The target is the 3'-5' exoribonuclease Rv2179c from Mycobacterium tuberculosis.

Target sequence: MRYFYDTEFIEDGHTIELISIGVVAEDGREYYAVSTEFDPERAGSWVRTHVLPKLPPPASQLWRSRQQIRLDLEEFLRIDGTDSIELWAWVGAYDHVALCQLWGPMTALPPTVPRFTRELRQLWEDRGCPRMPPRPRDVHDALVDARDQLRRFRLITSTDDAGRGAAR

Starting nanobody, numbered sequentially along its chain: QVQLVESGGGVVQPGRSLRLSCAASGFNLRPFFEGWYRQAPGKQRELVASILVIGGVTNYADSVKGRFTISRDNSKNTMYLQMNSLKPEDTAVYYCATLATRRKKLYLYWGQGTQVTVSS

In silico complex, binder last:
Amino acid sequence: MRYFYDTEFIEDGHTIELISIGVVAEDGREYYAVSTEFDPERAGSWVRTHVLPKLPPPASQLWRSRQQIRLDLEEFLRIDGTDSIELWAWVGAYDHVALCQLWGPMTALPPTVPRFTRELRQLWEDRGCPRMPPRPRDVHDALVDARDQLRRFRLITSTDDAGRGAAR
Amino acid sequence: QVQLVESGGGVVQPGRSLRLSCAASGFNLRPFFEGWYRQAPGKQRELVASILVIGGVTNYADSVKGRFTISRDNSKNTMYLQMNSLKPEDTAVYYCATLATRRKKLYLYWGQGTQVTVSS
């Protein structure tokens, strides 16, 4: 099963502190949560302007501890299932760190969870940088961005299946 | 100890106005995201208005949009709800809620509630 994800986070060149995560499965399932374990006062002006205003209101069930997010993702990714798991993200190096830190060190990552995230930008470049539709308006919402990644993946790979070689 | 105290509730006629206040106090309380909720008898508690303390971004339920205004006085650590053009369906207990930072974690705190009754 392919999973496309995005995170919003605070980073200062030393640590990555998860704010929110959005995950979209290729089968249409979606997950979104906001961590209760970040310090908004550490946010720089860009995060304050573009990320924090898009968070759900107080008392929303979407606000969860890091432990609860980890348990939710174990169920969502079906880590005890028989299907292989593929993780995908756009420019996803920091997103991969933010995700994996939910389990602690890399050695605590469940065996069925991949040790790397596949880079959607690399796939896009390998296919000749095909033209993409405009990004959605709410690009700093992790779930919106995760949906857009699946959409882009489908567009990038549709040229493999459709055989544009049928055009004359 | 964190404490939220609502004030300004009461009984008013339809079409009148009320202003609710929520004063926050406590050690190392650093509000991040604040809101007003209401609960009518037999109904679930619903969000009415919210404000992001950093930047002042506001949101409103459709049922109150254009009639209610949330605001905040950062110097007094006090949140307000200006309620104009009140209707009988606005009758409820109103609660303030604060999502605030403590020891680098966000915690949700609630006030005791204040009754608003709109009737002729």
């Amino acid at each position: 099963m392919r999973y496309f994800y995005d995170t919003e986070f605070i980073e200062d060149g030393h640590t990555i502190e998860l704010i929110s995560i959005g995950v979209v499965a290729e089968d249409g399932r979606e997950y979104y949560a906001v961590s209760t374990e970040f310090d908004p006062e550490r946010a720089g002006s860009w995060v304050r302007t573009h990320v924090l205003p898009k968070l759900p209101p107080p008392a929303s069930q979407l606000w969860r501890s890091r432990q609860q997010i980890r348990l939710d993702l174990e169920e969502f990714l079906r880590i005890d299932g028989t299907d292989s798991i593929e993780l995908w993200a756009w420019v996803g190096a920091y997103d991969h760190v933010a995700l994996c830190q939910l389990w602690g060190p890399m050695t605590a990552l469940p065996p069925t969870v991949p040790r790397f995230t596949r880079e959607l930008r690399q796939l896009w470049e390998d296919r000749g940088c095909p033209r993409m539709p405009p990004r959605p308006r709410d690009v700093h919402d992790a779930l919106v961005d995760a949906r857009d990644q699946l959409r882009r993946f489908r567009l990038i790979t549709s040229t493999d299946d459709a055989g544009r070689g049928a055009a004359r | 100890q964190v404490q939220l105290v609502e004030s300004g509730g009461g009984v008013v006629q339809p079409g009148r106005s009320l202003r609710l206040s929520c004063a926050a106090s406590g050690f190392n309380l650093r509000p991040f995201f604040e809101g007003w909720y209401r609960q009518a008898p037999g109904k679930q508690r619903e969000l009415v208005a919210s404000i992001l303390v950093i930047g002042g971004v506001t949101n409103y339920a459709d049922s109150v949009k254009g009639r209610f205004t949330i605001s905040r006085d950062n110097s007094k650590n006090t949140m307000y709800l200006q309620m104009n053009s009140l209707k009988p369906e606005d009758t409820a207990v109103y609660y303030c809620a604060t999502l605030a930072t403590r020891r680098k974690k966000l915690y949700l705190y609630w006030g005791q509630g204040t009754q608003v009754t709109v009737s002729s």

All structures and effects on binding described here are computed predictions, with no laboratory measurement behind them.

## L108W

What happens when L108W puts a tryptophan into the binder's CDR3? The result is a large predicted loss, and the starting design remains the incumbent, the best so far. L108 rests against target A59, whereas the mutant cannot be placed reliably on the target. The double ring may be too bulky for that spot.

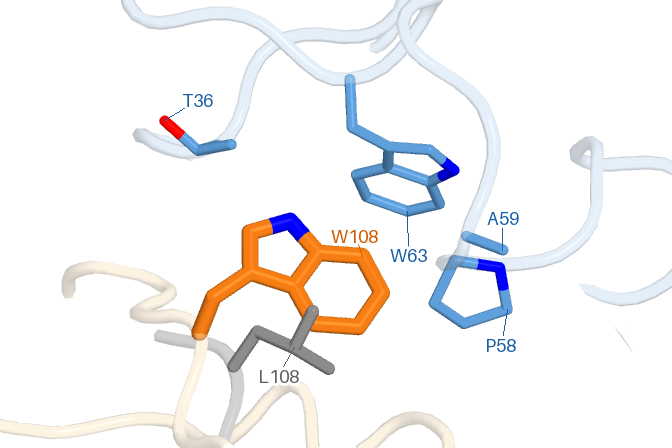
L108W beside target T36, P58, A59 and W63, with the old side chain gray, the new one orange and target residues blue. Each close-up shows one of several predicted models, with close polar atoms joined by dashes; the description keeps to bonds found in a majority of the models.

## F32W

How does F32W, exchanging one aromatic residue for another in CDR1, fare? It is predicted to weaken binding. F32 nestles among target P40, L52, L55 and W63, a hydrophobic patch. Tryptophan no longer reaches L55, and in CDR2, binder I54 and V57 part from target R48 and P53. The larger ring probably sits differently and disturbs the neighboring loop.

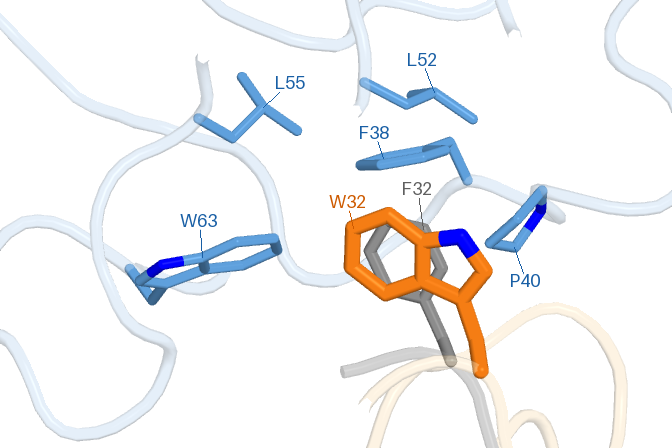
F32W among target F38, P40, L52, L55 and W63.

## R30H/F32E/G35Y

Suppose CDR1 takes R30H/F32E/G35Y all at once: what follows? Binding is predicted to weaken sharply, and no dependable pose emerges. In the incumbent, R30 forms a salt bridge with target E41, F32 covers the hydrophobic patch, and G35 grazes target P58. Histidine is mostly uncharged, glutamate is costly to bury, and tyrosine needs far more room than glycine, so any of them could be responsible.

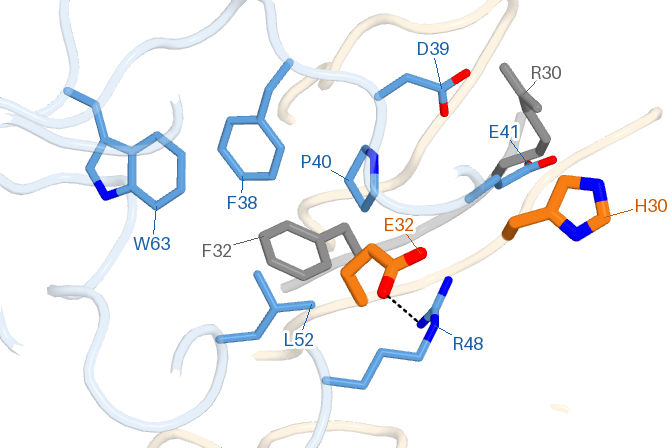
F32E and R30H with target P40, E41, L52 and W63.

## I54L/K104G/K105R

What does I54L/K104G/K105R do across CDR2 and CDR3? It brings a predicted loss. L54 keeps the contact with target R48 and adds P40, while R105 preserves the salt bridge to target E37. Position 104 only brushes the target before and after, but binder V57 loses target P53. Glycine might loosen CDR3, though this mutant alone cannot assign blame.

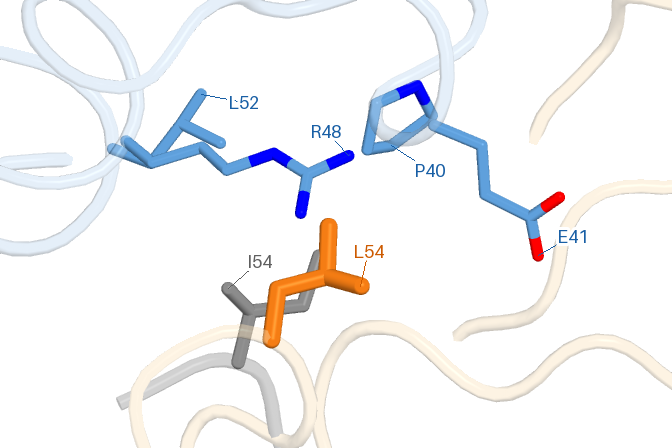
I54L near target P40, E41, R48 and L52.

## I54L

And what of I54L by itself? Predicted binding is essentially unchanged, so the incumbent keeps isoleucine. The side chain trades target R48 for P40 and E41, suggesting that this part of the interface accepts either branched shape. The previous loss therefore seems to require at least one of the CDR3 mutations.

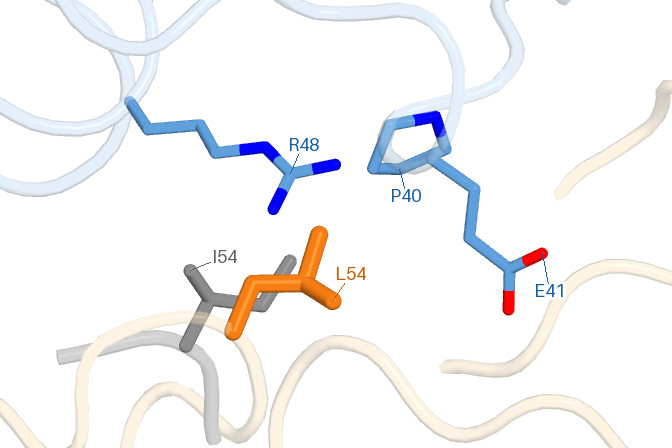
I54L with target P40, E41 and R48.

## F33V/G35F/L106K

Where does F33V/G35F/L106K, spanning CDR1 and CDR3, lead? It leads to a large predicted loss, with no trustworthy placement on the target. F33 ordinarily lies along target P56, P57 and P58, with G35 close by. L106 touches target T36, F38, P40 and W63, and its backbone hydrogen-bonds to that of T36. A charged lysine plausibly suits those largely nonpolar surroundings poorly, although the CDR1 mutations may contribute.

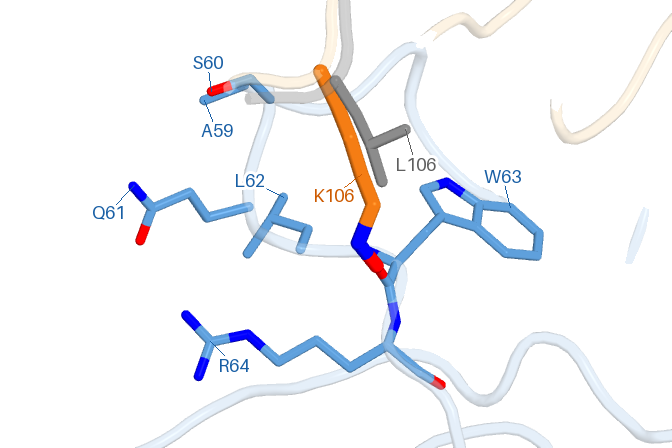
L106K, with the old binder laid onto the new pose, near target A59, S60, W63 and R64.

## L108F

How is a single aromatic ring received in L108F? This mutation is predicted to weaken binding greatly. F108 retains leucine's contact with target A59 and adds P58, while binder K104 gains a salt bridge to target D39. Those contacts do not explain the loss. Taken with L108W, however, the result suggests that this position tolerates aromatic bulk badly.

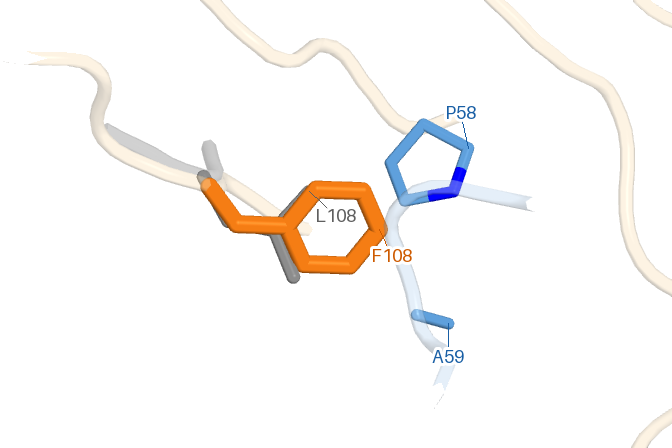
L108F beside target P58 and A59.

## R30K/T101N/L106Y

What should we expect from R30K/T101N/L106Y? The predicted loss is large, and the mutant's pose is uncertain. In the incumbent, R30 pairs with target E41, T101 skims target D39 and P40, and L106 tucks in by target F38 and W63. Tyrosine could crowd that site and strain the backbone hydrogen bond to target T36, but its effect is not isolated here.

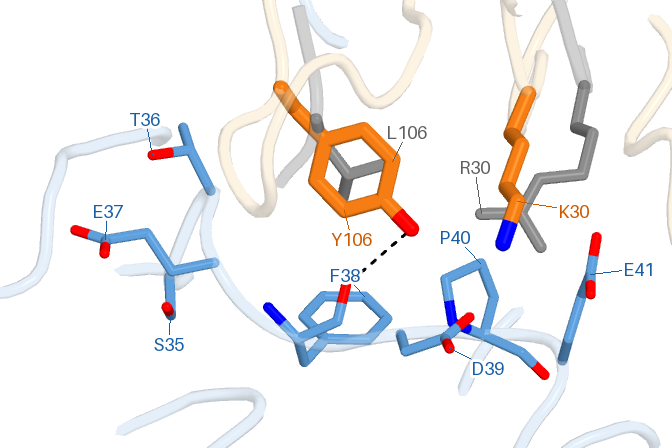
L106Y and R30K along target residues S35 through E41.

## L99F

Does L99F, elsewhere in CDR3, shift the balance? Predicted binding stays about level, and L99 is retained. Both side chains lie against target P58 and W63, while binder I54 picks up target E41 and binder V57 lets go of target P53. There appears to be room for a ring here, but little reward for it.

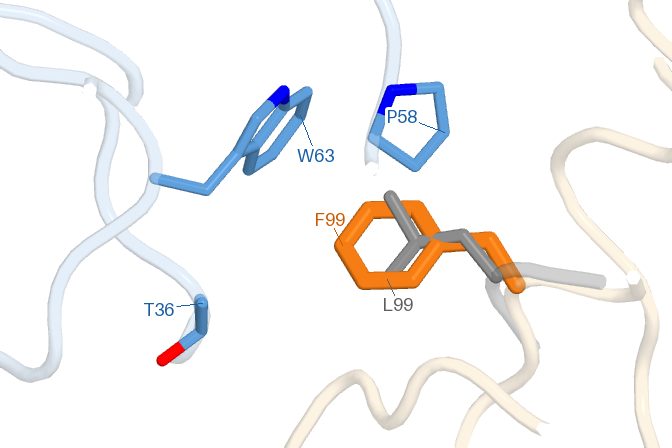
L99F with target T36, P58 and W63.

## F33D/L52R/K104Y

What comes of changing all three binder loops with F33D/L52R/K104Y? A steep predicted loss follows, with no convincing bound arrangement. Charges replace both F33, which lines target P56 through P58, and binder L52, which meets the target's own L52 and P53. K104 has only glancing contacts to give up. Arginine may fit its nonpolar neighbors poorly, but the three effects cannot be separated here.

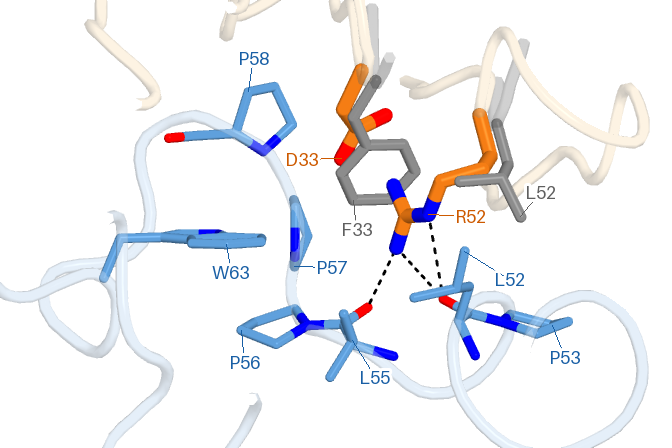
Binder mutations F33D and L52R near target L52, P53, P56, P57 and P58.

## K105R

How much does K105R matter on its own? It makes no appreciable difference to predicted binding, and the incumbent stands. Arginine contacts target E37 and forms a salt bridge just as lysine does. Since I54L is also neutral alone, the loss from I54L/K104G/K105R points toward K104G or an effect of the combination.

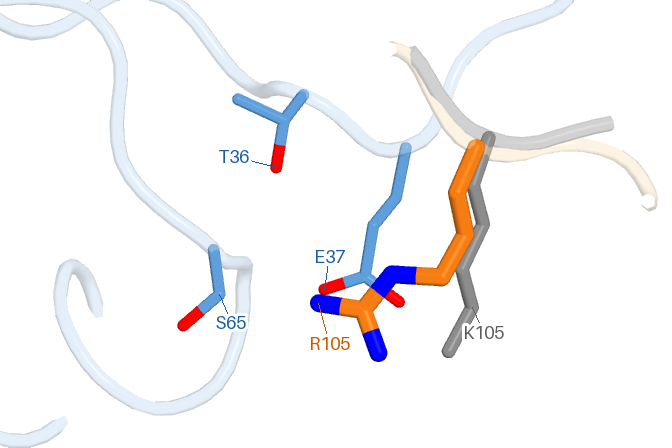
K105R beside target T36, E37 and S65.

## F32W/E34M/T101Q

What if tryptophan at 32 comes with company, as F32W/E34M/T101Q? The combination is predicted to weaken binding. W32 holds target P40 and W63 but loses target L52 and L55. M34 gives up glutamate's faint touch on target P58, while Q101 meets target D39 more fully than threonine does. Poorer coverage of the hydrophobic patch is a likely cause, echoing F32W alone.

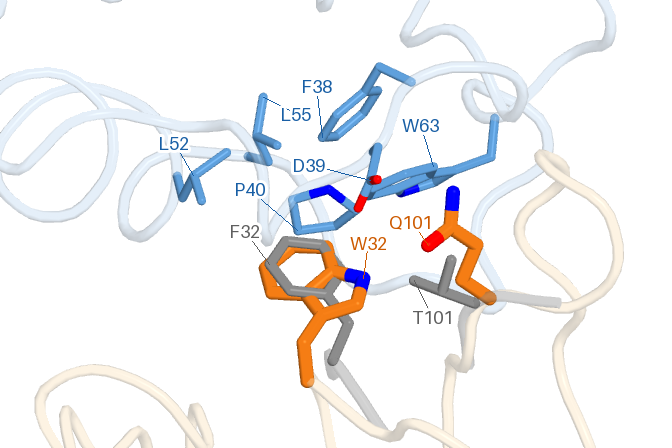
F32W and T101Q among target D39, P40, L52, L55 and W63.

## F33D

Which way does F33D go when it is the only mutation? It is predicted to strengthen binding, and this mutant becomes the incumbent. Aspartate keeps target P57 and P58 while dropping P56, and binder S50 now reaches P57. Prolines offer no charge to pair with, so the benefit may come from a smaller side chain letting the surfaces settle together. A losing combination, such as F33D/L52R/K104Y, can evidently conceal a useful mutation.

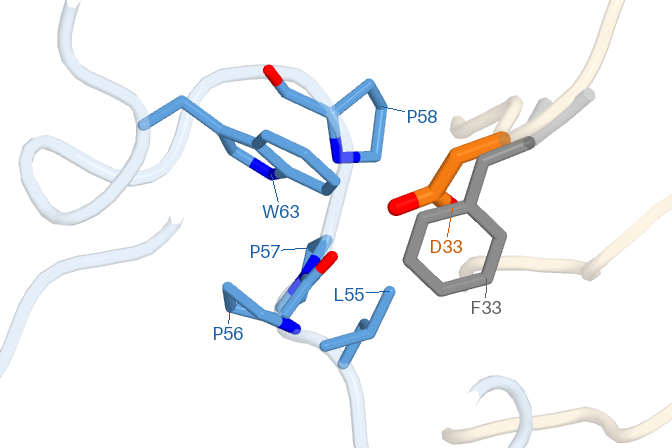
F33D alongside target L55, P56, P57, P58 and W63.

## E34N/S50F/V57F

With D33 in place, how does E34N/S50F/V57F perform? Binding is predicted to weaken greatly, and the mutant has no well-defined position on the target. In the incumbent, S50 and V57 of CDR2 sit against target P57 and P53 respectively, while E34 scarcely reaches P58. Two new rings may overfill that space, although a role for E34N cannot be excluded.

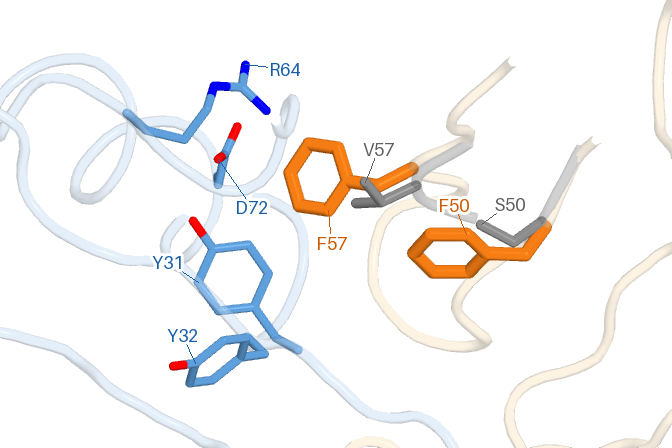
V57F and S50F, with the old binder laid onto the new pose, near target Y31, Y32, R64 and D72.

## A97V

What does a little more bulk at the base of CDR3, from A97V, do? There is neither a clear predicted gain nor a loss, so alanine stays. Valine turns a marginal contact with target P58 into a fuller one, but binder D33 and S50 lose target P57, and binder I54 loses target R48. These changes may simply cancel.

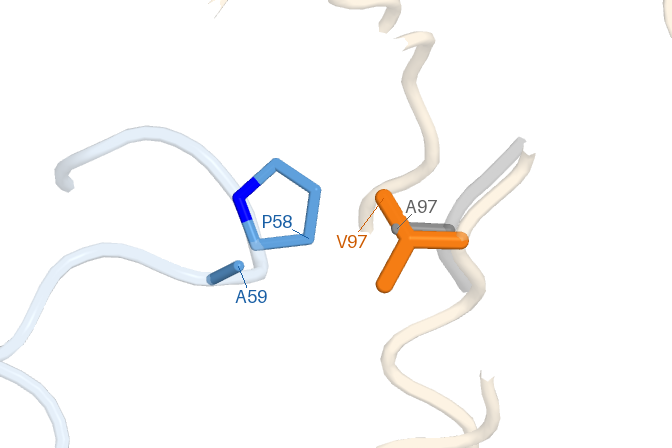
A97V next to target P58 and A59.

## D33L/T101F/K105R

How does the interface respond to D33L/T101F/K105R? The answer is a predicted gain, and all three mutations enter the incumbent. L33 keeps target P57 and P58 and adds W63. F101 lies against target D39 and P40, which threonine only skims, and R105 maintains the salt bridge to target E37. Elsewhere, binder L52 gains contact with target L52, while binder S50 and K104 lose target P57 and D39. Better nonpolar packing is a plausible cause, but no single mutation can claim it from this comparison.

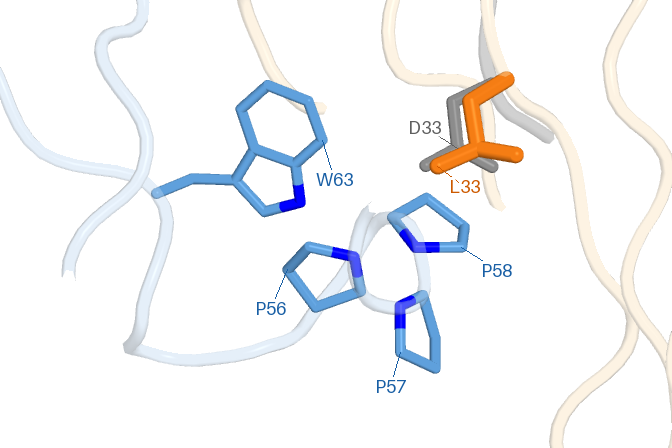
D33L with target P56, P57, P58 and W63.

## L33D

What happens if L33D restores aspartate while F101 and R105 remain? The reversal is predicted to weaken binding, so leucine is kept. D33 still touches target P57 and P58 but misses W63. Aspartate thus outranks phenylalanine in one background and trails leucine in another. A reading that fits both is that this site favors moderate size and, at that size, a nonpolar side chain.

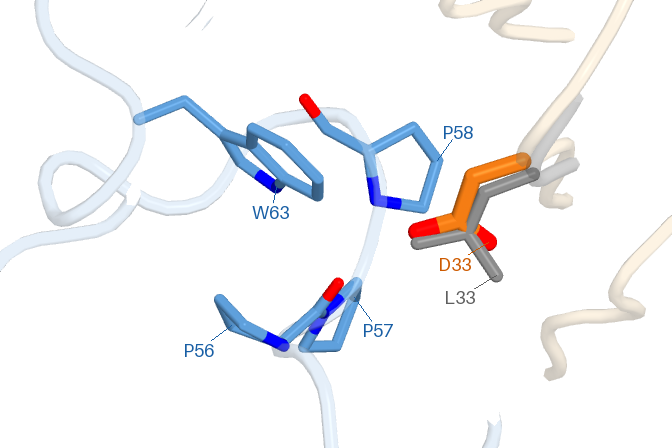
L33D with target P56, P57, P58 and W63.

## R30K

What does R30K, swapping one positive side chain for another, do alone? It is predicted to strengthen binding, and the mutant takes over as incumbent. Lysine keeps arginine's contact and salt bridge with target E41, while binder R105 loses its salt bridge to target E37. The contacts offer no clear reason for the gain. The result does suggest that the trouble with R30K/T101N/L106Y lies in its other mutations, although the background differs.

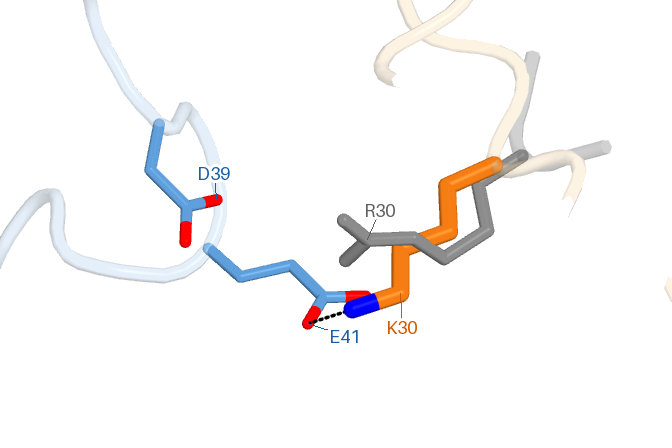
R30K near target D39 and E41.

## What the predictions favor

The best design overall carries R30K/F33L/T101F/K105R. It shows a large predicted gain over the start, and its interface is modelled with confidence.

Final sequence: QVQLVESGGGVVQPGRSLRLSCAASGFNLKPFLEGWYRQAPGKQRELVASILVIGGVTNYADSVKGRFTISRDNSKNTMYLQMNSLKPEDTAVYYCATLAFRRKRLYLYWGQGTQVTVSS

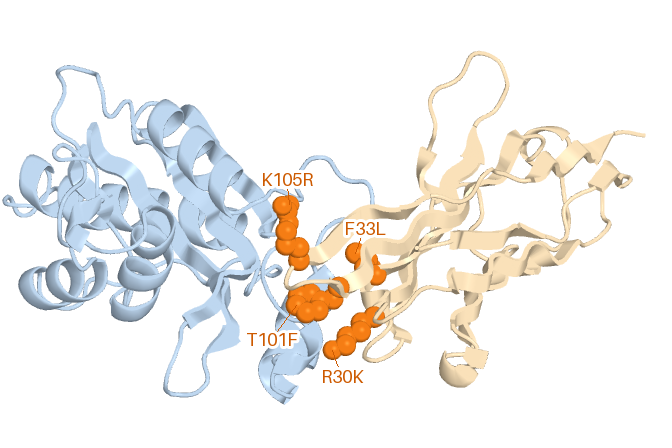
The whole final complex, with the target pale blue, the binder pale orange and side chains that differ from the start as orange spheres.

What, then, does this target want? The predictions favor closely sized hydrophobic side chains on a proline-rich surface made mostly of loops. Binder F32 covers target F38, P40, L52, L55 and W63, and binder L106 shares part of that patch while hydrogen-bonding backbone to backbone with target T36. Leucines at binder 33, 99 and 108 gather around target P58. Framework residues Y37, L47 and W110 extend the contact over target P57 and A59, while binder L52, I54 and V57 cover the region around target R48, L52 and P53.

Beside the target's acidic residues, the favored design places lysine at binder 30, paired with target E41. Lysine and arginine serve about equally at binder 105, next to target E37. Binder F101 lies over target F38, D39 and P40, though its individual worth is untested.

The predictions argue against aromatic residues at binder 108 and tryptophan at 32, and prefer a side chain smaller than phenylalanine at 33. More tentatively, since the evidence comes from combined mutations, they discourage charge at binder 32, 52 or 106, bulky rings at 35, 50, 57 or 106, and glycine at 104.